Nanobody design against an AlpA family transcriptional regulator

The target is an AlpA family transcriptional regulator from Enterobacterales.

Target sequence: MRELRDDSLIDMKFMMEDAGFTAKYFYSQINAGNLPKPIKYGRSSRWMYADYQNWKLSFLPDLKKAS

Starting nanobody, numbered sequentially along the chain: QVQLQESGGGLVQPGGSLRLSCAASGFTFSDYHMYWVRQAPEKGLEWVSTIFKDGSILYYKDSVKGRFTVSRDNAKNTLYLQMNSLKPEDAAQYYCARNDSPDKSKPLRLYRGQGTQVTVSS

In silico complex, binder last:
């Protein structure tokens, strides 16, 4: 069993497996400004888990407004 | 149709415990990671916990770590959140949620239930 934290670094493969989308889709989300740009180490790209979670949260309805 | 129904909320004193349940139907529960999120009137929506579809990976918001335990029973299509040592700041509407199925021809959605209210008061 592995425990992720807000500052855990994840890669594109993790997000593809977790959300079920293609790398192309995720890059479109980065280009649109919905998902933050990655932290880069040469050819490797990483995201903070908290940023990815906030991106997923944006797909829930706004719960402050009356339905 | 996808349905998620939260239950187990209520009124407790500080330091008390509650166990939330989320009954899932209309999809293959064991294929999806599950989430707990919460919303209080003066706070935005917060990500509380995640459990992967096979239970291999867990996440907890730092402020609840050590007090809350997420679990799932794939045979019963049920997600749980055991909340111990409850504090006034934990009071919120709690929702279980899952990712949308990957269908690139449709808008991305997250599904959530209607929520269950947790109130912590002295």
């Amino acid at each position: 069993m592995r425990e992720l934290r807000d500052d855990s670094l994840i890669d594109m493969k993790f997000m593809m497996e977790d959300a079920g989308f293609t790398a192309k889709y995720f890059y479109s989300q980065i280009n649109a400004g919905n998902l933050p740009k990655p932290i880069k180490y040469g050819r490797s790209s990483r995201w903070m888990y908290a940023d990815y979670q906030n991106w997923k949260l944006s797909f829930l309805p706004d719960l402050k407004k009356a339905s | 149709q996808v349905q998620l129904q939260e239950s187990g909320g209520g009124l407790v004193q500080p330091g008390g415990s509650l166990r939330l349940s989320c009954a899932a139907s209309g999809f293959t529960f064991s294929d999806y990671h599950m989430y707990w999120v919460r919303q209080a009137p003066e706070k935005g929506l917060e990500w509380v916990s995640t459990i992967f579809k096979d239970g291999s990976i867990l996440y907890y918001k730092d402020s609840v770590k050590g007090r809350f335990t997420v679990s799932r029973d794939n045979a019963k299509n049920t997600l749980y959140l055991q909340m111990n040592s409850l504090k006034p700041e934990d009071a919120a509407q709690y929702y279980c949620a899952r990712n949308d199925s990957p269908d690139k021809s449709k808008p991305l959605r997250l599904y959530r239930g209607q929520g269950t209210q947790v109130t912590v008061s002295s």

All structures and outcomes here are computed predictions, not laboratory measurements.

Round 1 makes N99I in the binder's CDR3, where asparagine hydrogen-bonds to the backbone of target D18. Predicted affinity is about unchanged, and the starting design remains the parent sequence. Isoleucine touches target L60 instead, perhaps offsetting the lost bond.

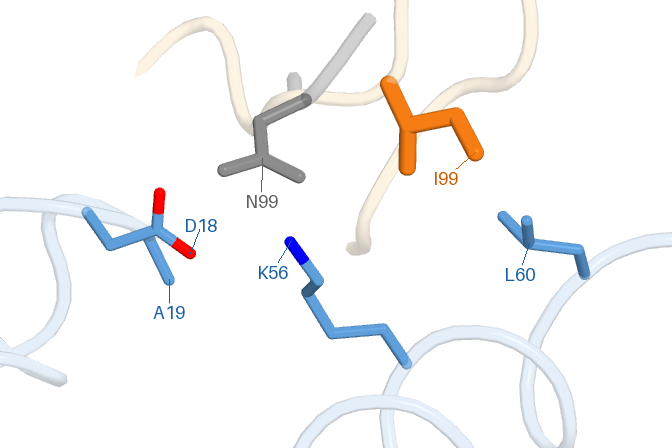
N99I near target D18, K56 and L60, with the old side chain gray, the new one orange and target residues blue. Throughout, dashed lines are the polar contacts of just the one model drawn; the text goes by what most predictions agree on, which may be fewer bonds.

Round 2 tries I57W+Y59W in CDR2. I57 rests against target R2 and L4, while Y59 hydrogen-bonds to target D6 and touches Y49. The calculation disfavors the pair. The binder cannot be placed reliably, possibly because the tryptophans crowd the target's N-terminal segment.

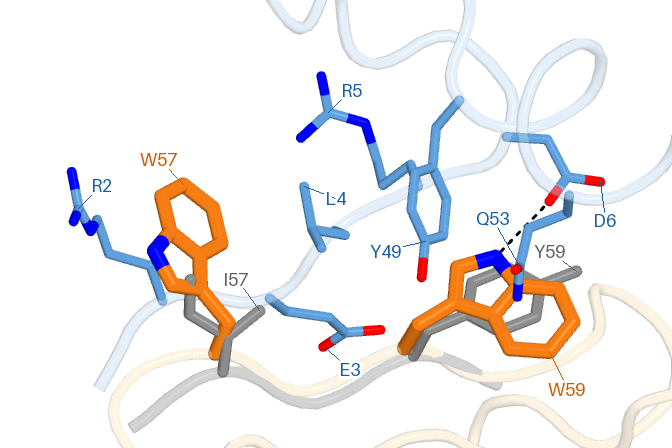
I57W+Y59W near target R2, L4, D6 and Y49.

Round 3, N99D+P102S, replaces the asparagine bonded to target D18 and a CDR3 proline touching target G20. It is predicted to strengthen binding and becomes the parent sequence. D99 forms a salt bridge with target K56, despite the nearby negative charge of D18, while S102 has no stable contact. The bridge plausibly helps, though neither edit is tested alone.

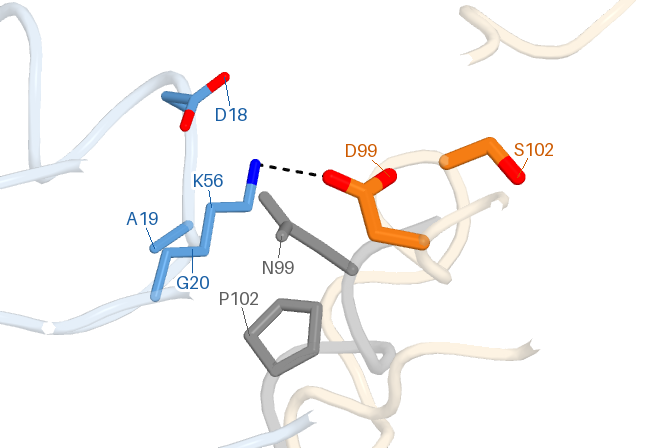
N99D+P102S near target D18, G20 and K56.

Round 4 makes H33Y+R109Q, in CDR1 and CDR3, where neither residue steadily contacts the target in this parent sequence. Predicted affinity is much lower. The binding arrangement is uncertain, and contacts do not explain the drop.

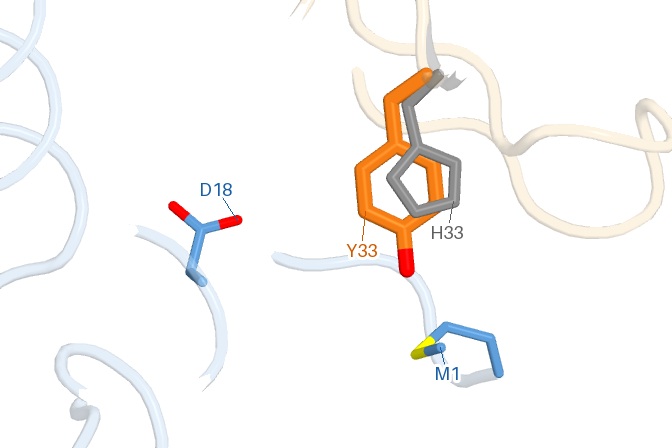
H33Y overlaid on the earlier pose, near target M1 and D18.

Round 5 tries L110F+Y111T in CDR3. L110 lies against target K56, F59 and L60, and Y111 only grazes L60. The variant is expected to be a weaker binder. No dependable complex emerges; phenylalanine may be too bulky for this patch.

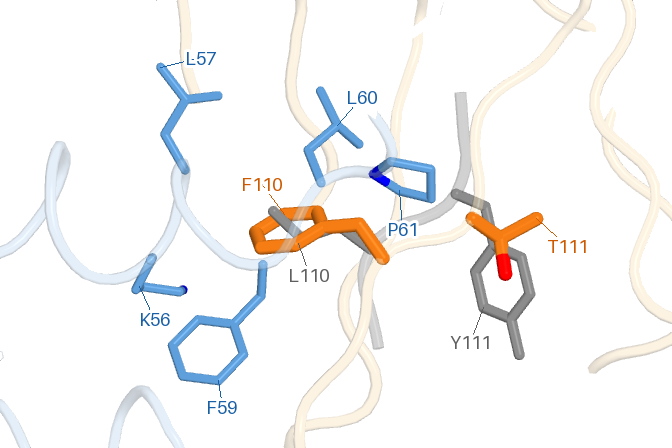
L110F+Y111T near target K56, F59 and L60.

Round 6 is L58I+R109Q. In CDR2, L58 touches target L4 and shares a backbone hydrogen bond with it; R109 has no steady partner. The calculation strongly disfavors the pair, leaving the pose unresolved. A beta-branched residue could disturb the backbone pairing, but R109Q, shared with round 4, is also suspect.

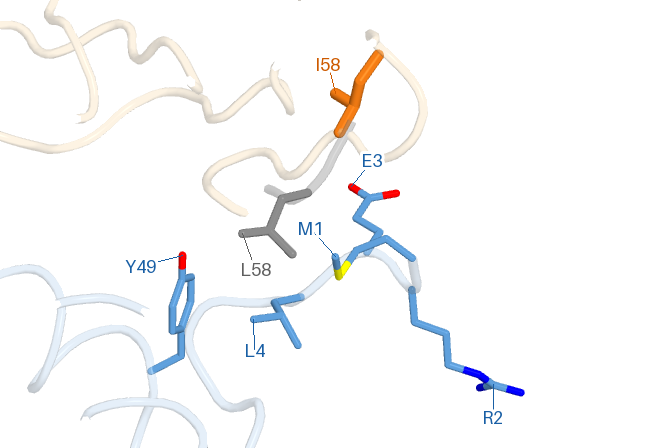
L58I overlaid on the earlier pose, near target R2 and L4.

Round 7, D99E, lengthens the side chain that forms the salt bridge with target K56. Predicted affinity is far lower, and the binder's placement becomes unclear. Since the charge is preserved, reach and geometry probably matter here.

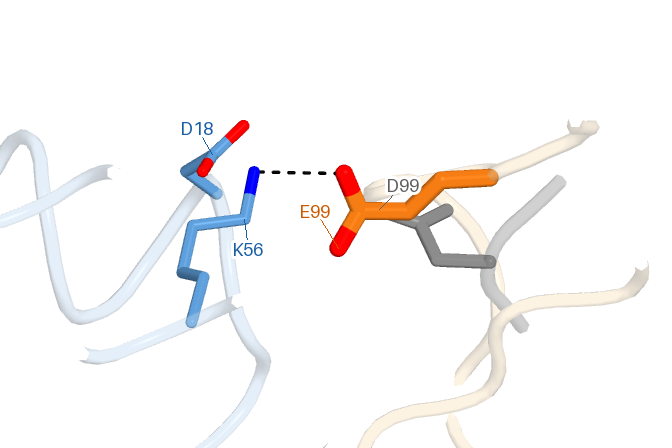
D99E near target D18 and K56.

Round 8 makes Y59W+L110M. Y59 now hydrogen-bonds to target D6 and Q53, and L110 meets target K56, F59 and L60. The pair is predicted to weaken binding and gives no trustworthy structure. As in round 2, losing the tyrosine hydroxyl may be costly.

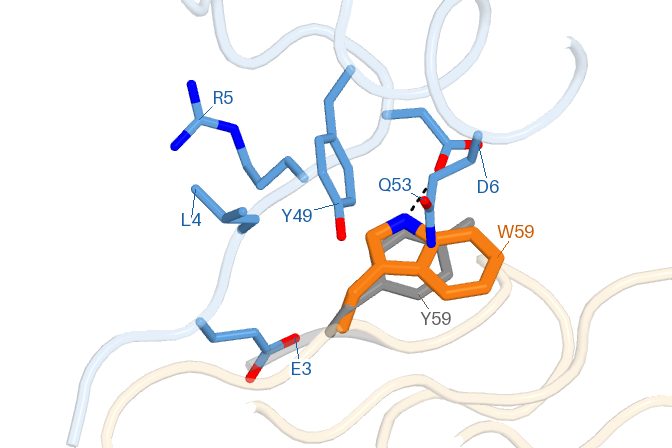
Y59W near target D6, Y49 and Q53.

Round 9 tries F52W+L110M, changing a CDR2 phenylalanine without steady contacts and the same leucine. The calculation favors it, and both edits enter the parent sequence. W52 lies against target F14, E17 and D18 and hydrogen-bonds to D18, while binder H33 gains contacts with E17 and D18. M110 keeps target K56 and L60 but loses F59. The larger ring and its NH donor are the likelier source of the gain, though this is not isolated.

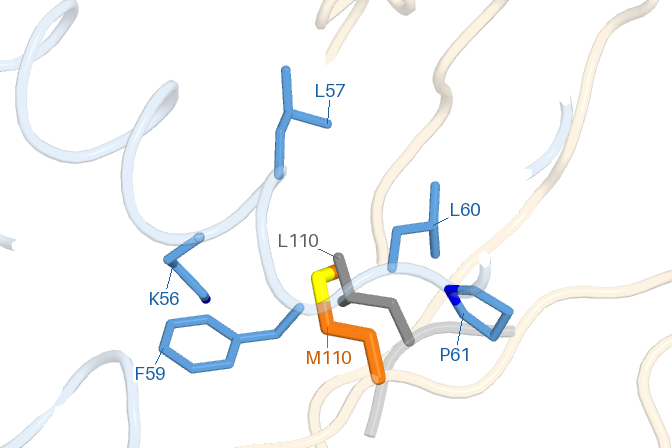
L110M near target K56, F59 and L60.

Round 10 is H33S+M110L. H33 hydrogen-bonds to the backbone of target E17 and touches D18; M110 contacts target K56 and L60. Predicted affinity is lower. Leucine retains methionine's partners, but serine has no stable contact and W52 loses its hydrogen bond, suggesting that histidine is the greater loss.

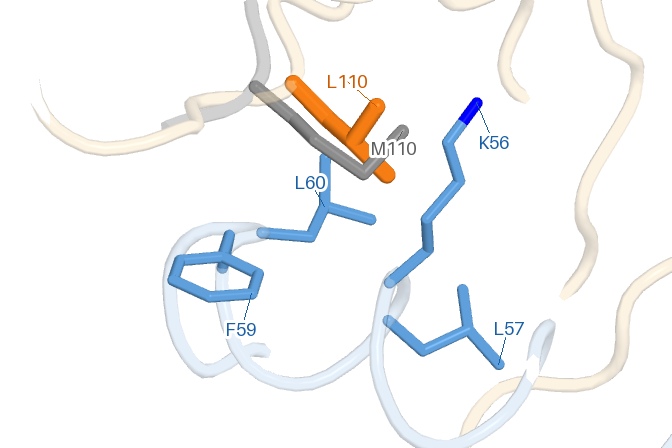
M110L near target K56 and L60.

Round 11, H33R+L108W, replaces that histidine and a CDR3 leucine nestled among target F21, W55, K56 and F59. A weaker binder is expected. R33 forms a salt bridge with target D18 but approaches the positive K56, and W108 gains target A19 while losing W55. Binder W52 loses its hydrogen bond and its contacts with target F14 and E17, so the larger residues may disrupt the surrounding fit.

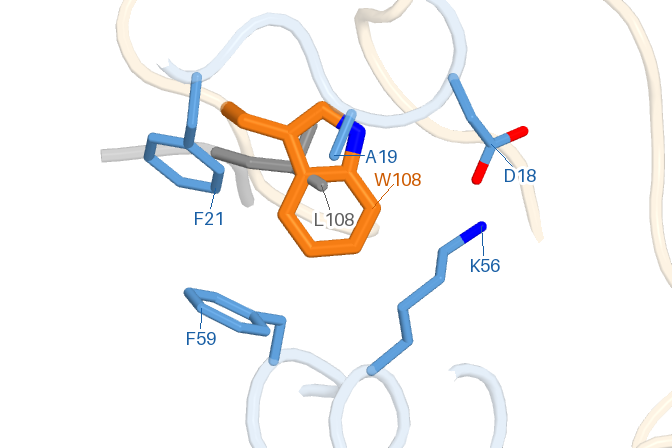
L108W near target A19, F21, K56 and F59, with the old binder overlaid on the new pose.

Round 12 makes M110V, shortening the side chain beside target K56 and L60. Predicted affinity is higher, and valine joins the parent sequence. V110 touches target F59 and L60, where a compact hydrophobic group may fit better than flexible methionine. Binder H33 and T50 gain hydrogen bonds to target E17 and Y49 respectively, while binder Y35 trades its bond to target K56 for packing.

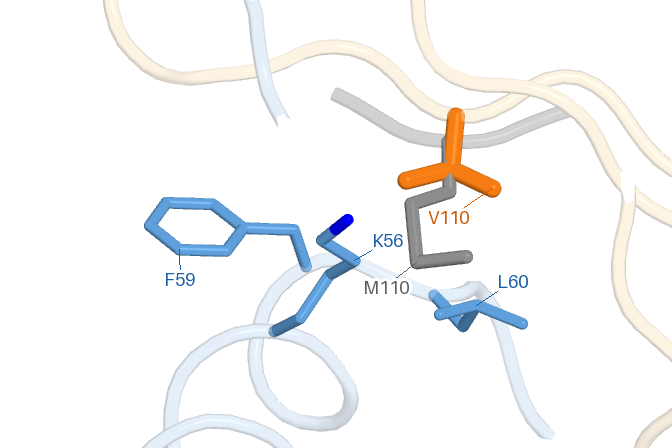
M110V near target K56, F59 and L60.

Round 13 tries H33N+V110L, with H33 bonded to target E17 and V110 against target F59 and L60. This is predicted to weaken binding greatly. Leucine keeps the same partners, but N33 only brushes target D18. Losing the E17 bonds may compound a poorer fit at binder position 110.

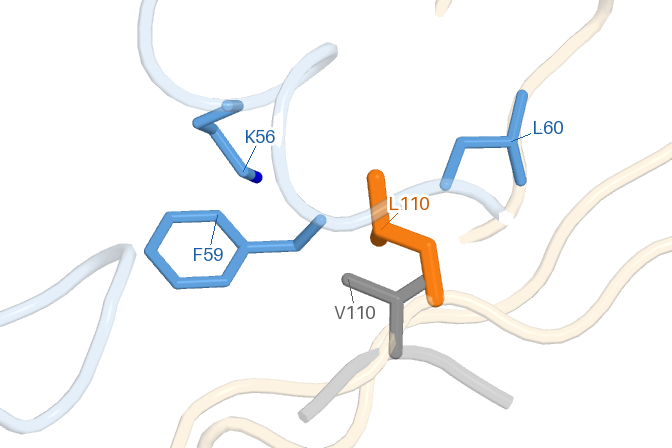
V110L near target F59 and L60.

Round 14, S101H, changes a CDR3 serine that hydrogen-bonds to the backbone of target A19 and G20. The edit is disfavored by the calculation. Histidine lies along target A19, G20 and F21 but loses the G20 bond, suggesting that a small hydroxyl group suits this loop better.

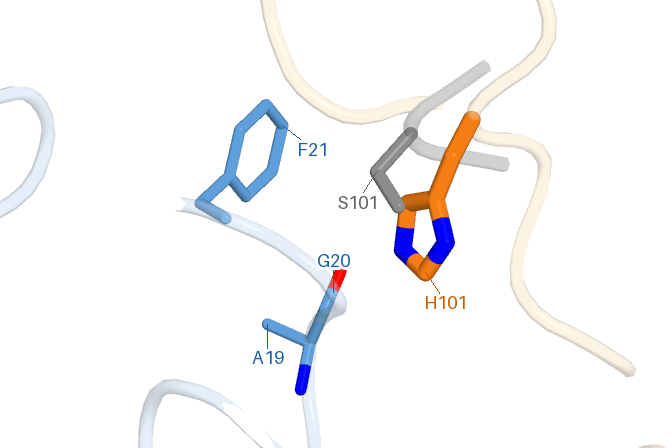
S101H near target A19, G20 and F21.

Round 15 is D99N+K104Y. D99 pairs with target K56, and K104 in CDR3 bonds to the backbone of target G20 and touches F21. The variant is expected to be a much weaker binder, with no reliable pose. Neutral asparagine cannot make the salt bridge, although K104Y may also contribute.

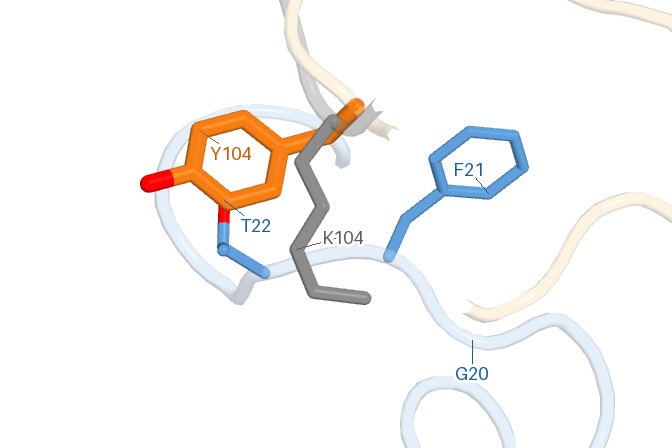
K104Y near target G20, F21 and T22.

Round 16 makes D99Y, again replacing the salt-bridge partner of target K56. Predicted affinity is lower. Tyrosine still touches K56, and binder Y35 gains hydrogen bonds to target D18, but these apparently do not make up for the charge pair.

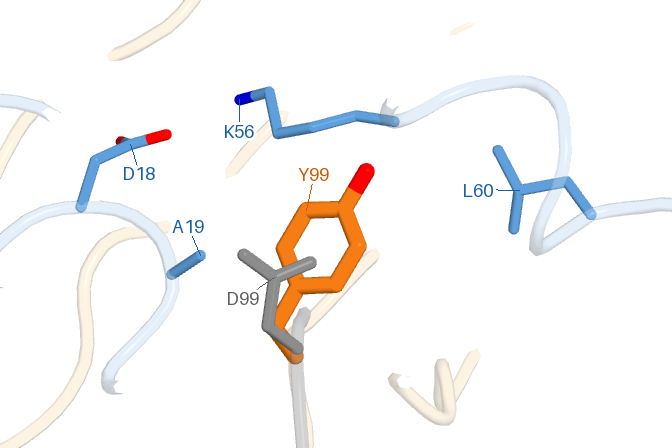
D99Y near target D18 and K56.

Round 17 tries S56F+D99Y, changing the same aspartate and a CDR2 serine whose backbone pairs with target R2. The combination is strongly disfavored by the calculation. F56 keeps that pairing and touches target M1, while Y99 again meets target K56. The drop exceeds that of D99Y alone, implicating S56F, though its contacts do not show why.

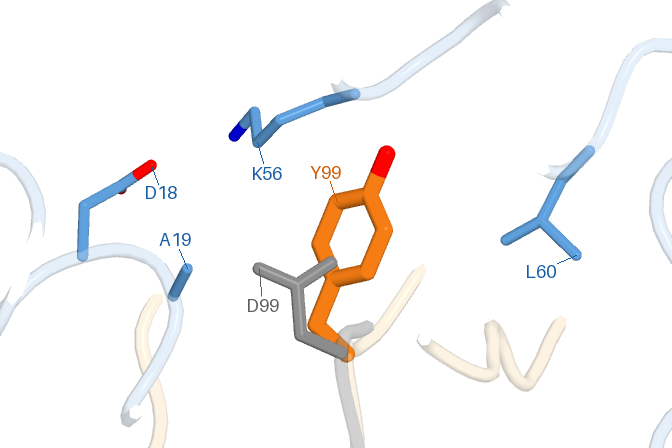
D99Y near target D18, K56 and L60.

Round 18 makes H33D+V110L, where H33 engages target E17 and D18 and V110 touches target F59 and L60. Predicted affinity is much lower, and the complex is poorly defined. Aspartate is probably repelled by the acidic patch, and leucine may add to the cost.

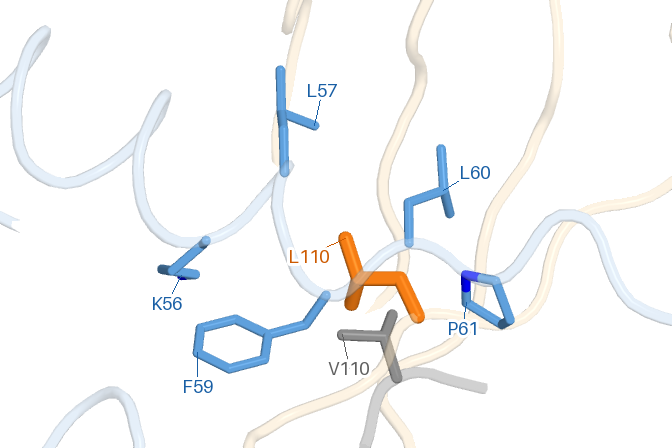
V110L near target K56, F59 and L60.

The best design carries F52W+N99D+P102S+L110V. Its predicted affinity is far higher than that of the starting nanobody, and its interface is modelled with moderate confidence.

Final sequence: QVQLQESGGGLVQPGGSLRLSCAASGFTFSDYHMYWVRQAPEKGLEWVSTIWKDGSILYYKDSVKGRFTVSRDNAKNTLYLQMNSLKPEDAAQYYCARDDSSDKSKPLRVYRGQGTQVTVSS

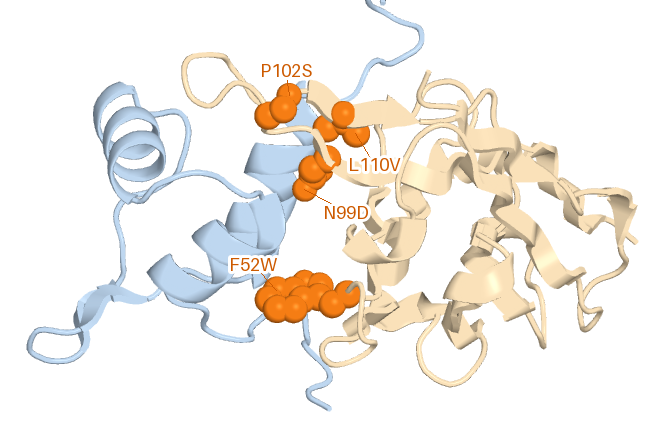
The final complex, with the target pale blue, the binder pale orange and side chains that differ from the start as orange spheres.

The predictions favor a short acidic side chain at binder position 99, facing target K56; glutamate and tyrosine both do worse. Against target E17 and D18, they favor rings that can hydrogen-bond, namely binder W52 and H33. Every replacement of H33 is disfavored, although each comes with a second edit. Against target F59 and L60, compact valine at position 110 is preferred to methionine, and beside target A19 and G20, serine at position 101 is preferred to histidine.

With less certainty, because the evidence comes from paired edits, the predictions favor keeping binder S56, I57, L58 and Y59 along the target's N-terminal segment, and K104, L108 and R109 in CDR3. They argue against an acid at position 33 and against new bulky aromatics at the positions tried, with W52 the exception.